# Fitting an antibody to a charged face of a NO VEIN domain

How does an antibody grip a surface crowded with both positive and negative charges? On this NO VEIN domain-containing protein from Micromonospora, arginines and lysines sit among aspartates and glutamates, around a loop bearing a phenylalanine. A charged side chain that finds a partner here can easily meet a like charge too.

The target sequence: MDPARRRKVEDAAQDRLMAYFRDRGWIVRDVRFGNPYDAIATKNGRTLWLEAKGTETKGAAVIVSRREVQWAREHVGDCVLGILSDVVFAPDGEVDPASGKFRVFTWNPDGGALSARDFDFTPAENDRQD

The starting antibody Fv: VH: EVQLVESGGGVVQPGGSLRLSCVASGFTFSNNAMNWVRQAPGKGLEWVAFVNFKGDMKYYAESVRGRFTISRDDSKNTVFLQMDSLRPEDTAIYYCAKNYIDEVLGPVLDLLDHWGQGTLVTVSS VL: QSALTQPASVSGSPGQSITISCTGTTSDGVRIRNASWYQQHPGKAPKAIIFDVSKRPSGISNRFSGSKFGNTASLTISGLQAEDEADYYCAASVRKDSMLFGGGTKVTVL

A model of the two together, with the target as the first chain:
């Protein structure tokens, strides 16, 4: 997949999730770099951690990292998952800002289904045969 | 006050290795993410690597991925950069830097408010 | 060849205002959402002056201000002084796993 195209889809999802909370009176900061979440929303002393996922597909499932799952498990009830699916590109190569179906969920890894994608494997020294 | 002191730079042949250290003081090291940023002679800044405060999230610039490894030892207030398979284009001053912590907003991971003096790495035959 | 494009140089006279631009390359998918700015005097480490587009960390003069329009962040230095002569770099986090610096702008005070 083209990295630039993927970034544009991710940015569209981020924009929609941040706008969704700003329109509802939250102060929202983009904090994507270095965090297992994408944004922080604050209102009346309440803090929510926001995770945005964008896709050109129907978005029946999204990819989450181990660290994103861990963070959500440690902050039950305070994490939000926003999914922007069916994202469409305009002829100029930019995301059509009117495109996509936006859905907002409580981010609760244990309320849904997680499937393993990849593993890091460290062999036991006792299993060495050479 | 806040101090970051890099060491471990030097002259090395292409294909060689170096390990940089950065010793921190004057702030709570375990609350901060740490970064390495380099600057080739007469050139601009290039972000190189990041490690979060727990040490379990690490990111690298594409130019160094697979060759450089960042790590931290909170008991020594030290962040490291292991540099393997060095190339002439890795020649630069290497800075370590900490993230800003705002009194109201808390940690700001994408702003590097304190930098060390840097340590020079020269890769040449 | 940075994905954040800055002018190579900008000059002004004492007391004037100057503006430095930083534009993300849309064909590479570089969208500036947060921008930060750094000042670097010769032989010195960089110093942070702006974050989150327009916020100043403690101790930074209000002569430094930042803004963003579209995919271009701007740093404005008002009341230009001799000590403002330095290199200025914008930075942006493109994704959660990378940070980019612009190519730098040399500011000359005439």
């Amino acid at each position: 997949m083209d990295p630039a195209r993927r970034r544009k889809v991710e940015d569209a999802a981020q924009d929609r999730l941040m706008a969704y909370f700003r329109d509802r009176g939250w102060i929202v900061r983009d904090v994507r770099f270095g965090n297992p979440y994408d944004a922080i929303a604050t209102k009346n002393g309440r803090t929510l951690w926001l995770e945005a996922k964008g896709t050109e597909t129907k978005g029946a499932a999204v990819i989450v990292s181990r660290r994103e799952v861990q963070w959500a498990r440690e902050h039950v009830g305070d994490c939000v998952l926003g999914i922007l699916s069916d994202v469409v590109f305009a002829p100029d190569g930019e995301v059509d800002p009117a495109s996509g179906k936006f859905r907002v969920f409580t981010w609760n890894p244990d309320g849904g289904a997680l499937s393993a994608r990849d593993f890091d494997f460290t062999p036991a020294e006792n299993d060495r045969q050479d | 006050e806040v101090q970051l002191v890099e060491s471990g730079g030097g002259v090395v042949q292409p294909g060689g290795s170096l390990r940089l250290s950065c010793v921190a003081s004057g702030f709570t090291f375990s609350n901060n993410a740490m970064n390495w940023v380099r600057q080739a002679p007469g050139k601009g800044l290039e972000w190189v690597a990041f490690v979060n405060f727990k040490g379990d999230m690490k990111y690298y610039a594409e130019s160094v991925r697979g060759r450089f490894t960042i790590s931290r030892d909170d008991s020594k207030n030290t962040v490291f950069l292991q540099m393997d398979s060095l190339r002439p284009e890795d020649t630069a001053i290497y800075y370590c830097a900490k993230n800003y912590i705002d009194e109201v907003l808390g940690p700001v991971l994408d702003l590097l408010d304190h930098w060390g003096q840097g340590t020079l790495v020269t890769v040449s035959s | 060849q940075s994905a954040l494009t800055q002018p190579a140089s900008v000059s002004g006279s004492p007391g004037q205002s100057i503006t430095i631009s930083c534009t993300g390359t849309t064909s590479d998918g570089v969208r500036i959402r947060n921008a930060s700015w750094y000042q670097q005097h010769p032989g010195k480490a960089p110093k942070a002056i702006i974050f989150d587009v327009s916020k100043r960390p403690s101790g930074i003069s209000n002569r430094f201000s930042g803004s963003k329009f579209g995919n271009t962040a701007s740093l404005t230095i008002s009341g230009l002084q001799a000590e403002d002569e330095a290199d200025y770099y914008c930075a942006a986090s493109v994704r959660k796993d990378s940070m980019l610096f612009g190519g730098g702008t040399k500011v000359t005070v005439l």

HC and LC mark the antibody's heavy and light chains, each numbered sequentially. All structures and binding changes here come from computation, with nothing measured in the lab.

In the starting model, target Phe33 lies against HC Trp47, HC Phe50, HC Asp110, LC Ser93 and LC Met99. LC Lys96 forms salt bridges with target Asp38, Glu51 and Glu68. Each mutant is compared with the reference, the best design up to that point.

## The light chain at the Arg7 helix

The short version for LC Arg95→Gly: better predicted binding. In CDR-L3, the arginine packs against target Arg7 and pairs with Glu10, but also sits near the positive Arg6. Glycine gives all this up and only grazes target Arg32 and Phe33, while LC Arg33 loses its packing on target Gln14. Relief from repulsion, or a more flexible backbone, may outweigh the lost salt bridge. This mutant becomes the reference.

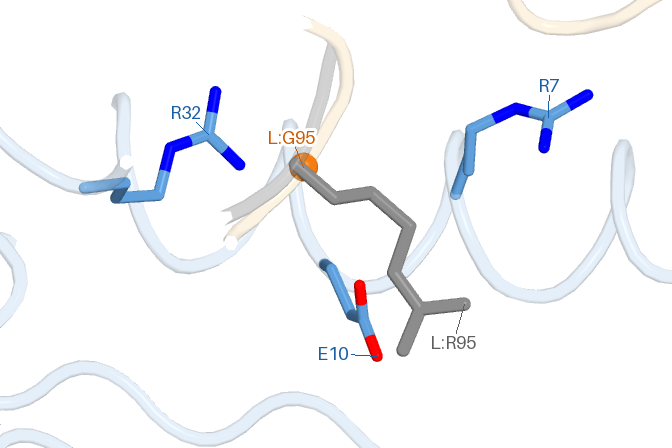
LC Arg95→Gly with target Arg7, Glu10 and Arg32, showing the old side chain in gray, the new one in orange and target residues in blue. Throughout, dashed lines are the polar contacts of just the one model drawn; the discussion ignores those that don't recur across predictions.

## The heavy chain at Arg29, Phe33 and Arg67

Next comes HC Leu105→Tyr, and predicted binding is essentially unaffected. Leucine and tyrosine both pack against target Arg29 from CDR-H3, so the ring seems to do the same job. LC Lys55 also comes close to that arginine, a pairing of like charges. Leucine stays.

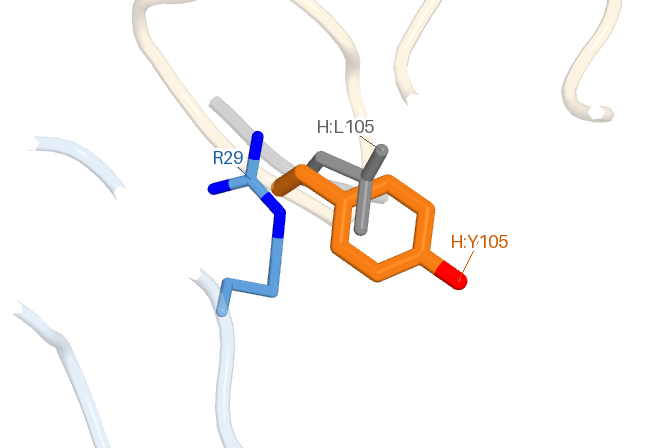
HC Leu105→Tyr beside target Arg29.

With HC Phe50→Leu, modelled binding deteriorates relative to the reference. This CDR-H2 phenylalanine covers both target Phe33 and Gly34, whereas leucine reaches only Phe33. HC Tyr59 picks up contact with Gly34, apparently without compensating. Glycine leaves its backbone exposed, and a flat ring probably lies against it better than a branched chain does. Phenylalanine is retained.

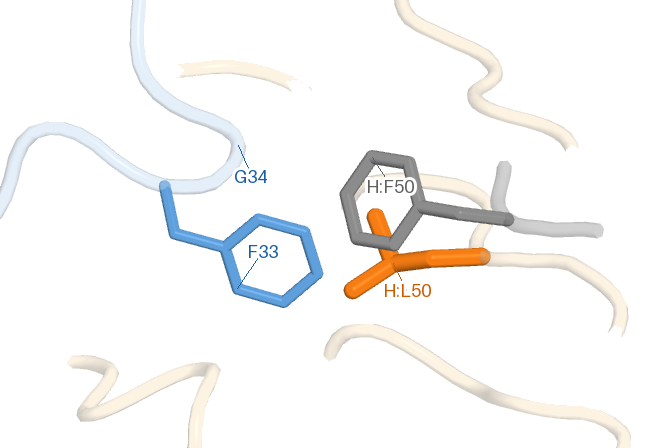
HC Phe50→Leu with target Phe33 and Gly34.

For HC Asp56→Pro, the forecast is little change. The CDR-H2 aspartate engages target Arg67 through packing, a salt bridge and a backbone hydrogen bond, while proline merely brushes it. The contacts do not explain why that loss costs so little. The reference stands.

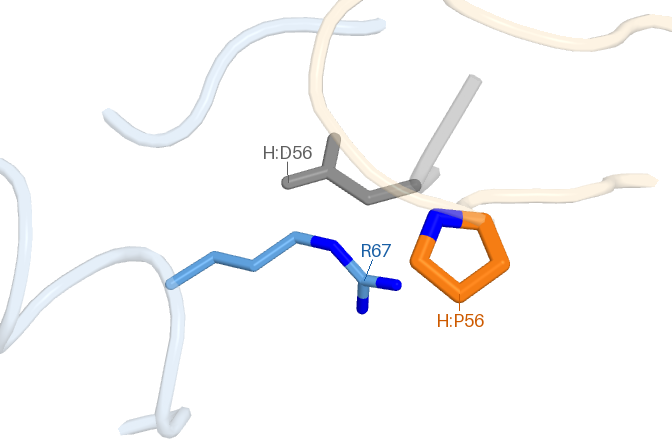
HC Asp56→Pro beside target Arg67.

## CDR-L3 and CDR-H3 along the Phe33 loop

LC Asp97→Glu leaves expected binding about where it was. Both acids make only glancing contact with target Phe33, so the extra methylene seems to reach nothing useful. Elsewhere, LC Arg33 regains its packing on target Gln14. The mutation is not kept.

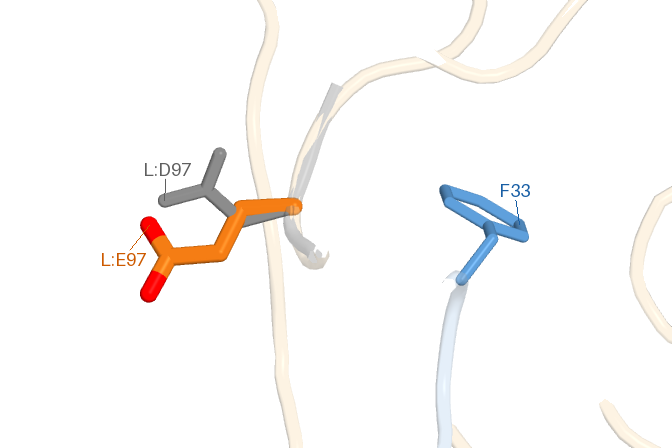
LC Asp97→Glu beside target Phe33.

With HC Leu109→Arg, predicted binding deteriorates sharply. The CDR-H3 leucine rests on target Gly34, but the mutant cannot be placed on the target with confidence, so there are no new contacts to read. One plausible cause is that a long, charged side chain fits poorly against this loop and is costly to strip of water. Leucine remains.

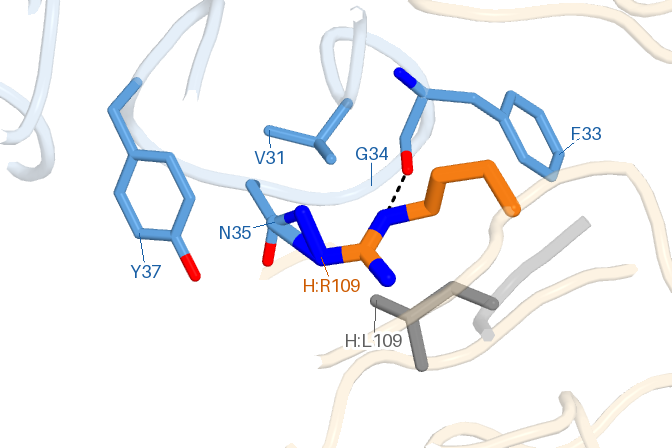
HC Leu109→Arg with target Val31, Phe33, Gly34, Asn35 and Tyr37.

## The heavy chain at Arg29 and Arg67

The verdict on HC Leu105→Phe: little or no predicted change. Phenylalanine packs on target Arg29 as leucine and tyrosine do, and LC Arg33 again meets target Gln14. The position seems to accept a sizeable nonpolar surface without rewarding an aromatic one. The reference keeps its leucine.

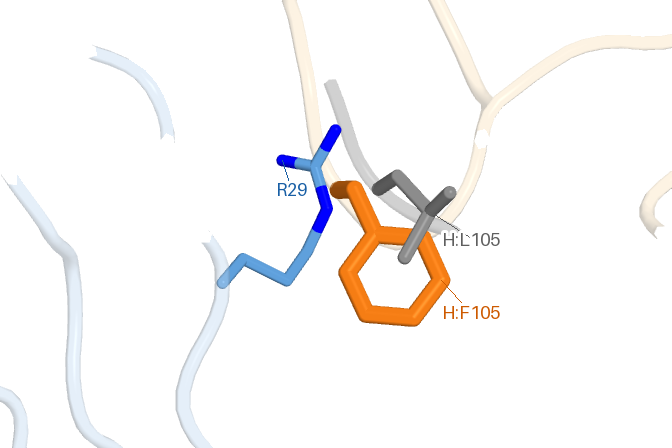
HC Leu105→Phe beside target Arg29.

Now take HC Asp56→Glu, which has little effect on computed binding. Glutamate preserves the charge but has no lasting contact with the target, giving up aspartate's hold on Arg67. The contact between LC Arg33 and target Gln14 reappears here too. Taken with the proline result, this suggests that the Arg67 pairing contributes little. Aspartate stays.

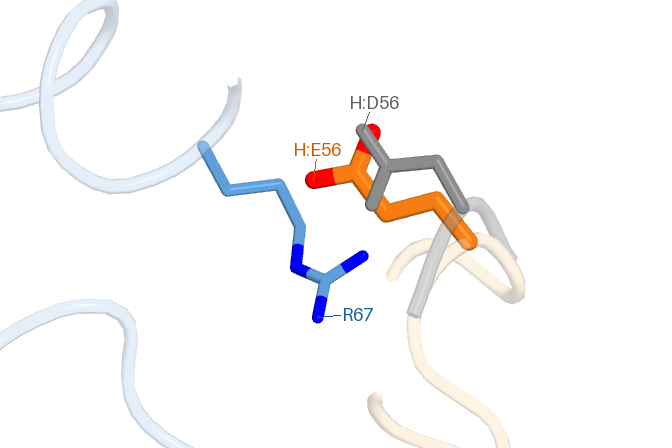
HC Asp56→Glu beside target Arg67.

## Between Arg7 and the Phe33 loop

After LC Ser98→Arg, predicted binding holds roughly steady. The CDR-L3 serine skims target Phe33. Arginine instead approaches the positive Arg7, and LC Val94 loses its packing on that target residue. Both changes look unfavorable, so the contacts leave the neutral result unexplained. The mutation is set aside.

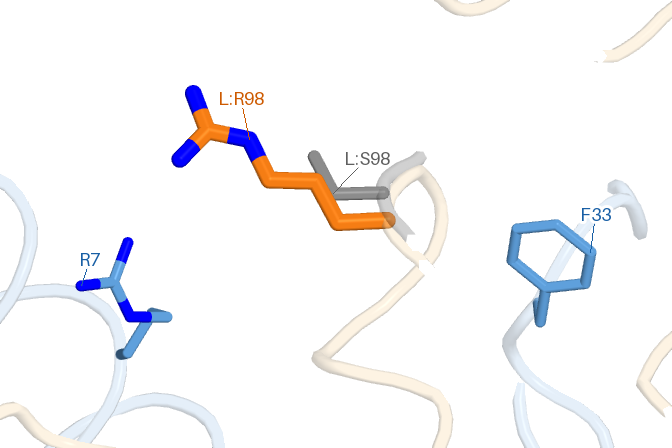
LC Ser98→Arg with target Arg7 and Phe33.

In brief, HC Phe50→Met is predicted to weaken binding. Like leucine, methionine keeps contact with target Phe33 and loses Gly34, which HC Tyr59 takes up. HC Leu109 gains packing on target Phe33 and HC Asp110 a salt bridge with target Arg29, while HC Met57 leaves target Asn35. The shared loss with leucine and methionine suggests that the ring's shape matters beyond its hydrophobicity. Phenylalanine stays.

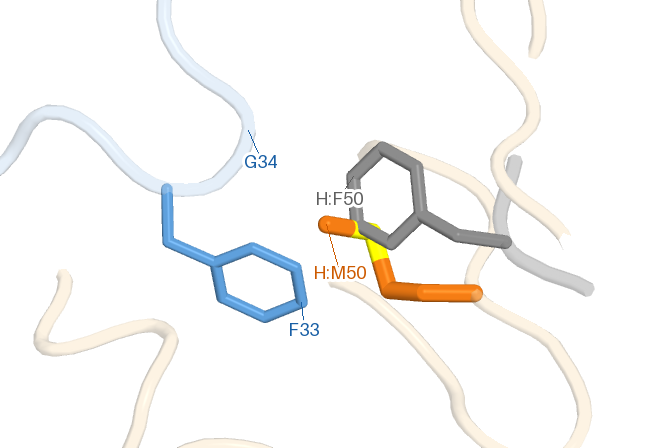
HC Phe50→Met with target Phe33 and Gly34.

Here the mutation is LC Val30→Ile, and modelled binding is enhanced by it. The CDR-L1 valine has no consistent target contact, but isoleucine, one carbon larger, packs against target Arg7. Arginine has a hydrocarbon stem beneath its charged tip, and a nonpolar neighbor can lean on it without repulsion, which may account for the gain. This mutant, which also carries LC Gly95, becomes the reference.

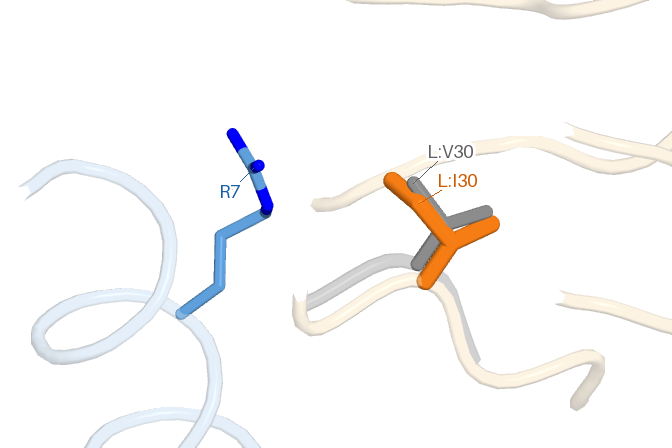
LC Val30→Ile beside target Arg7.

## The heavy chain around Gly34 and the Arg67 helix

Relative to the new reference, HC Tyr59→Glu weakens predicted binding. The CDR-H2 tyrosine only just reaches target Gly34, and glutamate makes no dependable contact. So small a loss hardly explains the result, though the ring may support neighboring side chains, or a charge may be unwelcome beside this nonpolar patch. Tyrosine is retained.

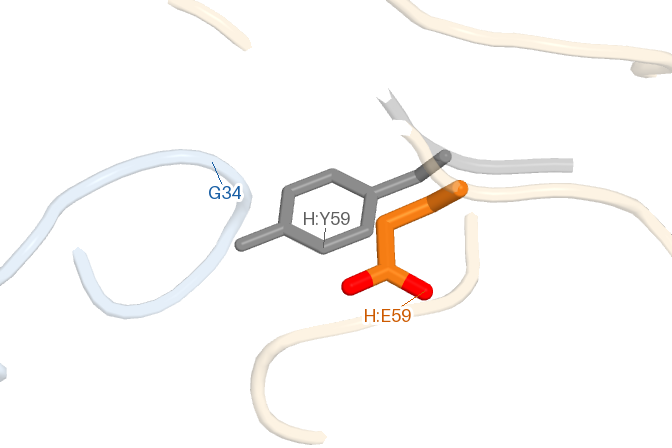
HC Tyr59→Glu beside target Gly34.

The short version for HC Pro107→Ala: better binding is expected. The CDR-H3 proline has no stable target contact, and alanine only lightly touches target Asn35, Tyr37 and Ile40. More happens elsewhere. HC Asp56 gains a salt bridge with target Arg66 and packing on Arg67, and HC Tyr59 settles against target Phe33. Meanwhile, HC Leu109 leaves target Gly34, LC Lys96 loses its backbone hydrogen bond to that glycine, and LC Arg33 loses its salt bridge with target Asp15.

Proline restricts the backbone, so removing it may let the loop, and the antibody with it, seat differently. No single contact can take the credit. Alanine joins the reference.

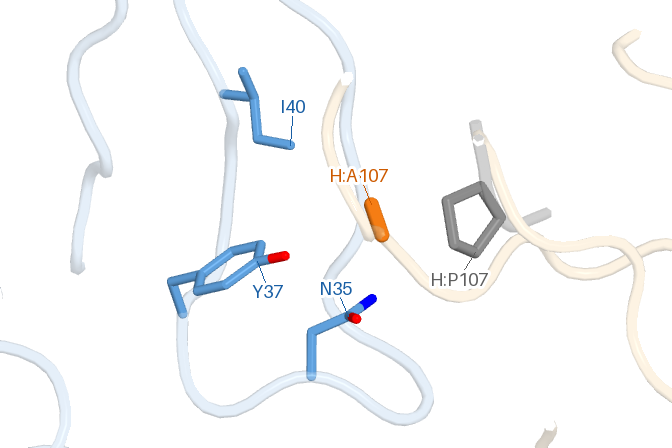
HC Pro107→Ala with target Asn35, Tyr37 and Ile40, with the old binder laid onto the new pose.

With HC Lys54→Leu, expected binding is largely unaffected. The CDR-H2 lysine grazes target Gln70 and leucine grazes Arg67, while HC Asp56 loses its backbone hydrogen bond to that arginine. The position appears too peripheral for this swap to matter. Lysine stays.

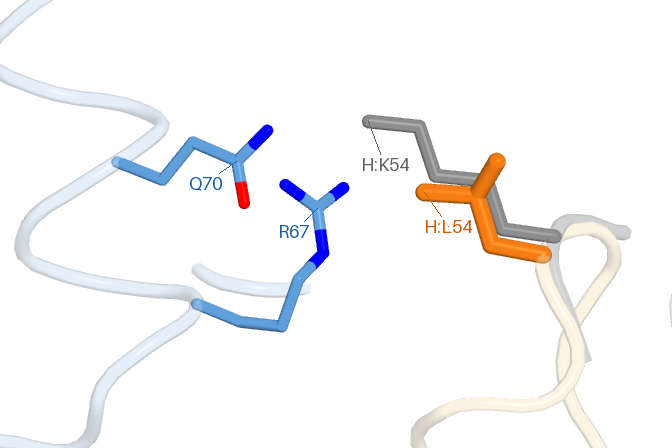
HC Lys54→Leu with target Arg67 and Gln70.

## What this target wants

The best design carries LC Arg95→Gly + LC Val30→Ile + HC Pro107→Ala. It is predicted to bind far better than the starting antibody, with a confidently modelled interface.

Its sequence: VH: EVQLVESGGGVVQPGGSLRLSCVASGFTFSNNAMNWVRQAPGKGLEWVAFVNFKGDMKYYAESVRGRFTISRDDSKNTVFLQMDSLRPEDTAIYYCAKNYIDEVLGAVLDLLDHWGQGTLVTVSS VL: QSALTQPASVSGSPGQSITISCTGTTSDGIRIRNASWYQQHPGKAPKAIIFDVSKRPSGISNRFSGSKFGNTASLTISGLQAEDEADYYCAASVGKDSMLFGGGTKVTVL

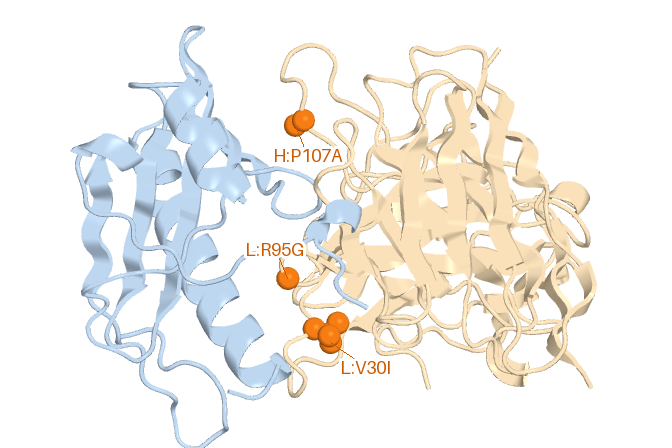
The final complex, with the target in pale blue, the binder in pale orange and the side chains that differ from the start as orange spheres.

The predictions favor a largely nonpolar cradle for target Phe33 and Gly34, with aromatic rings at HC positions 50 and 59. HC Trp47, HC Met57, HC Val108, LC Ser93 and LC Met99 complete it in the final model, though none was varied.

Around it, LC Lys96 pairs with target Asp38, Glu51 and Glu68, LC Arg31 with Asp15, and LC Arg33 with Asp30. HC Asp102 and LC Asp52 meet target Arg29, as does HC Leu109, now shifted. The salt bridges' individual worth remains untested.

Near target Arg7, the predictions prefer glycine to arginine at LC 95 and isoleucine to valine at LC 30, although the isoleucine's packing is not evident in the final model. In CDR-H3 they prefer alanine to proline at HC 107. HC 54, 56 and 105 and LC 97 and 98 tolerate the substitutions tried.

The changes they disfavor all lie against the Phe33 loop: leucine or methionine at HC 50, glutamate at HC 59 and, above all, arginine at HC 109.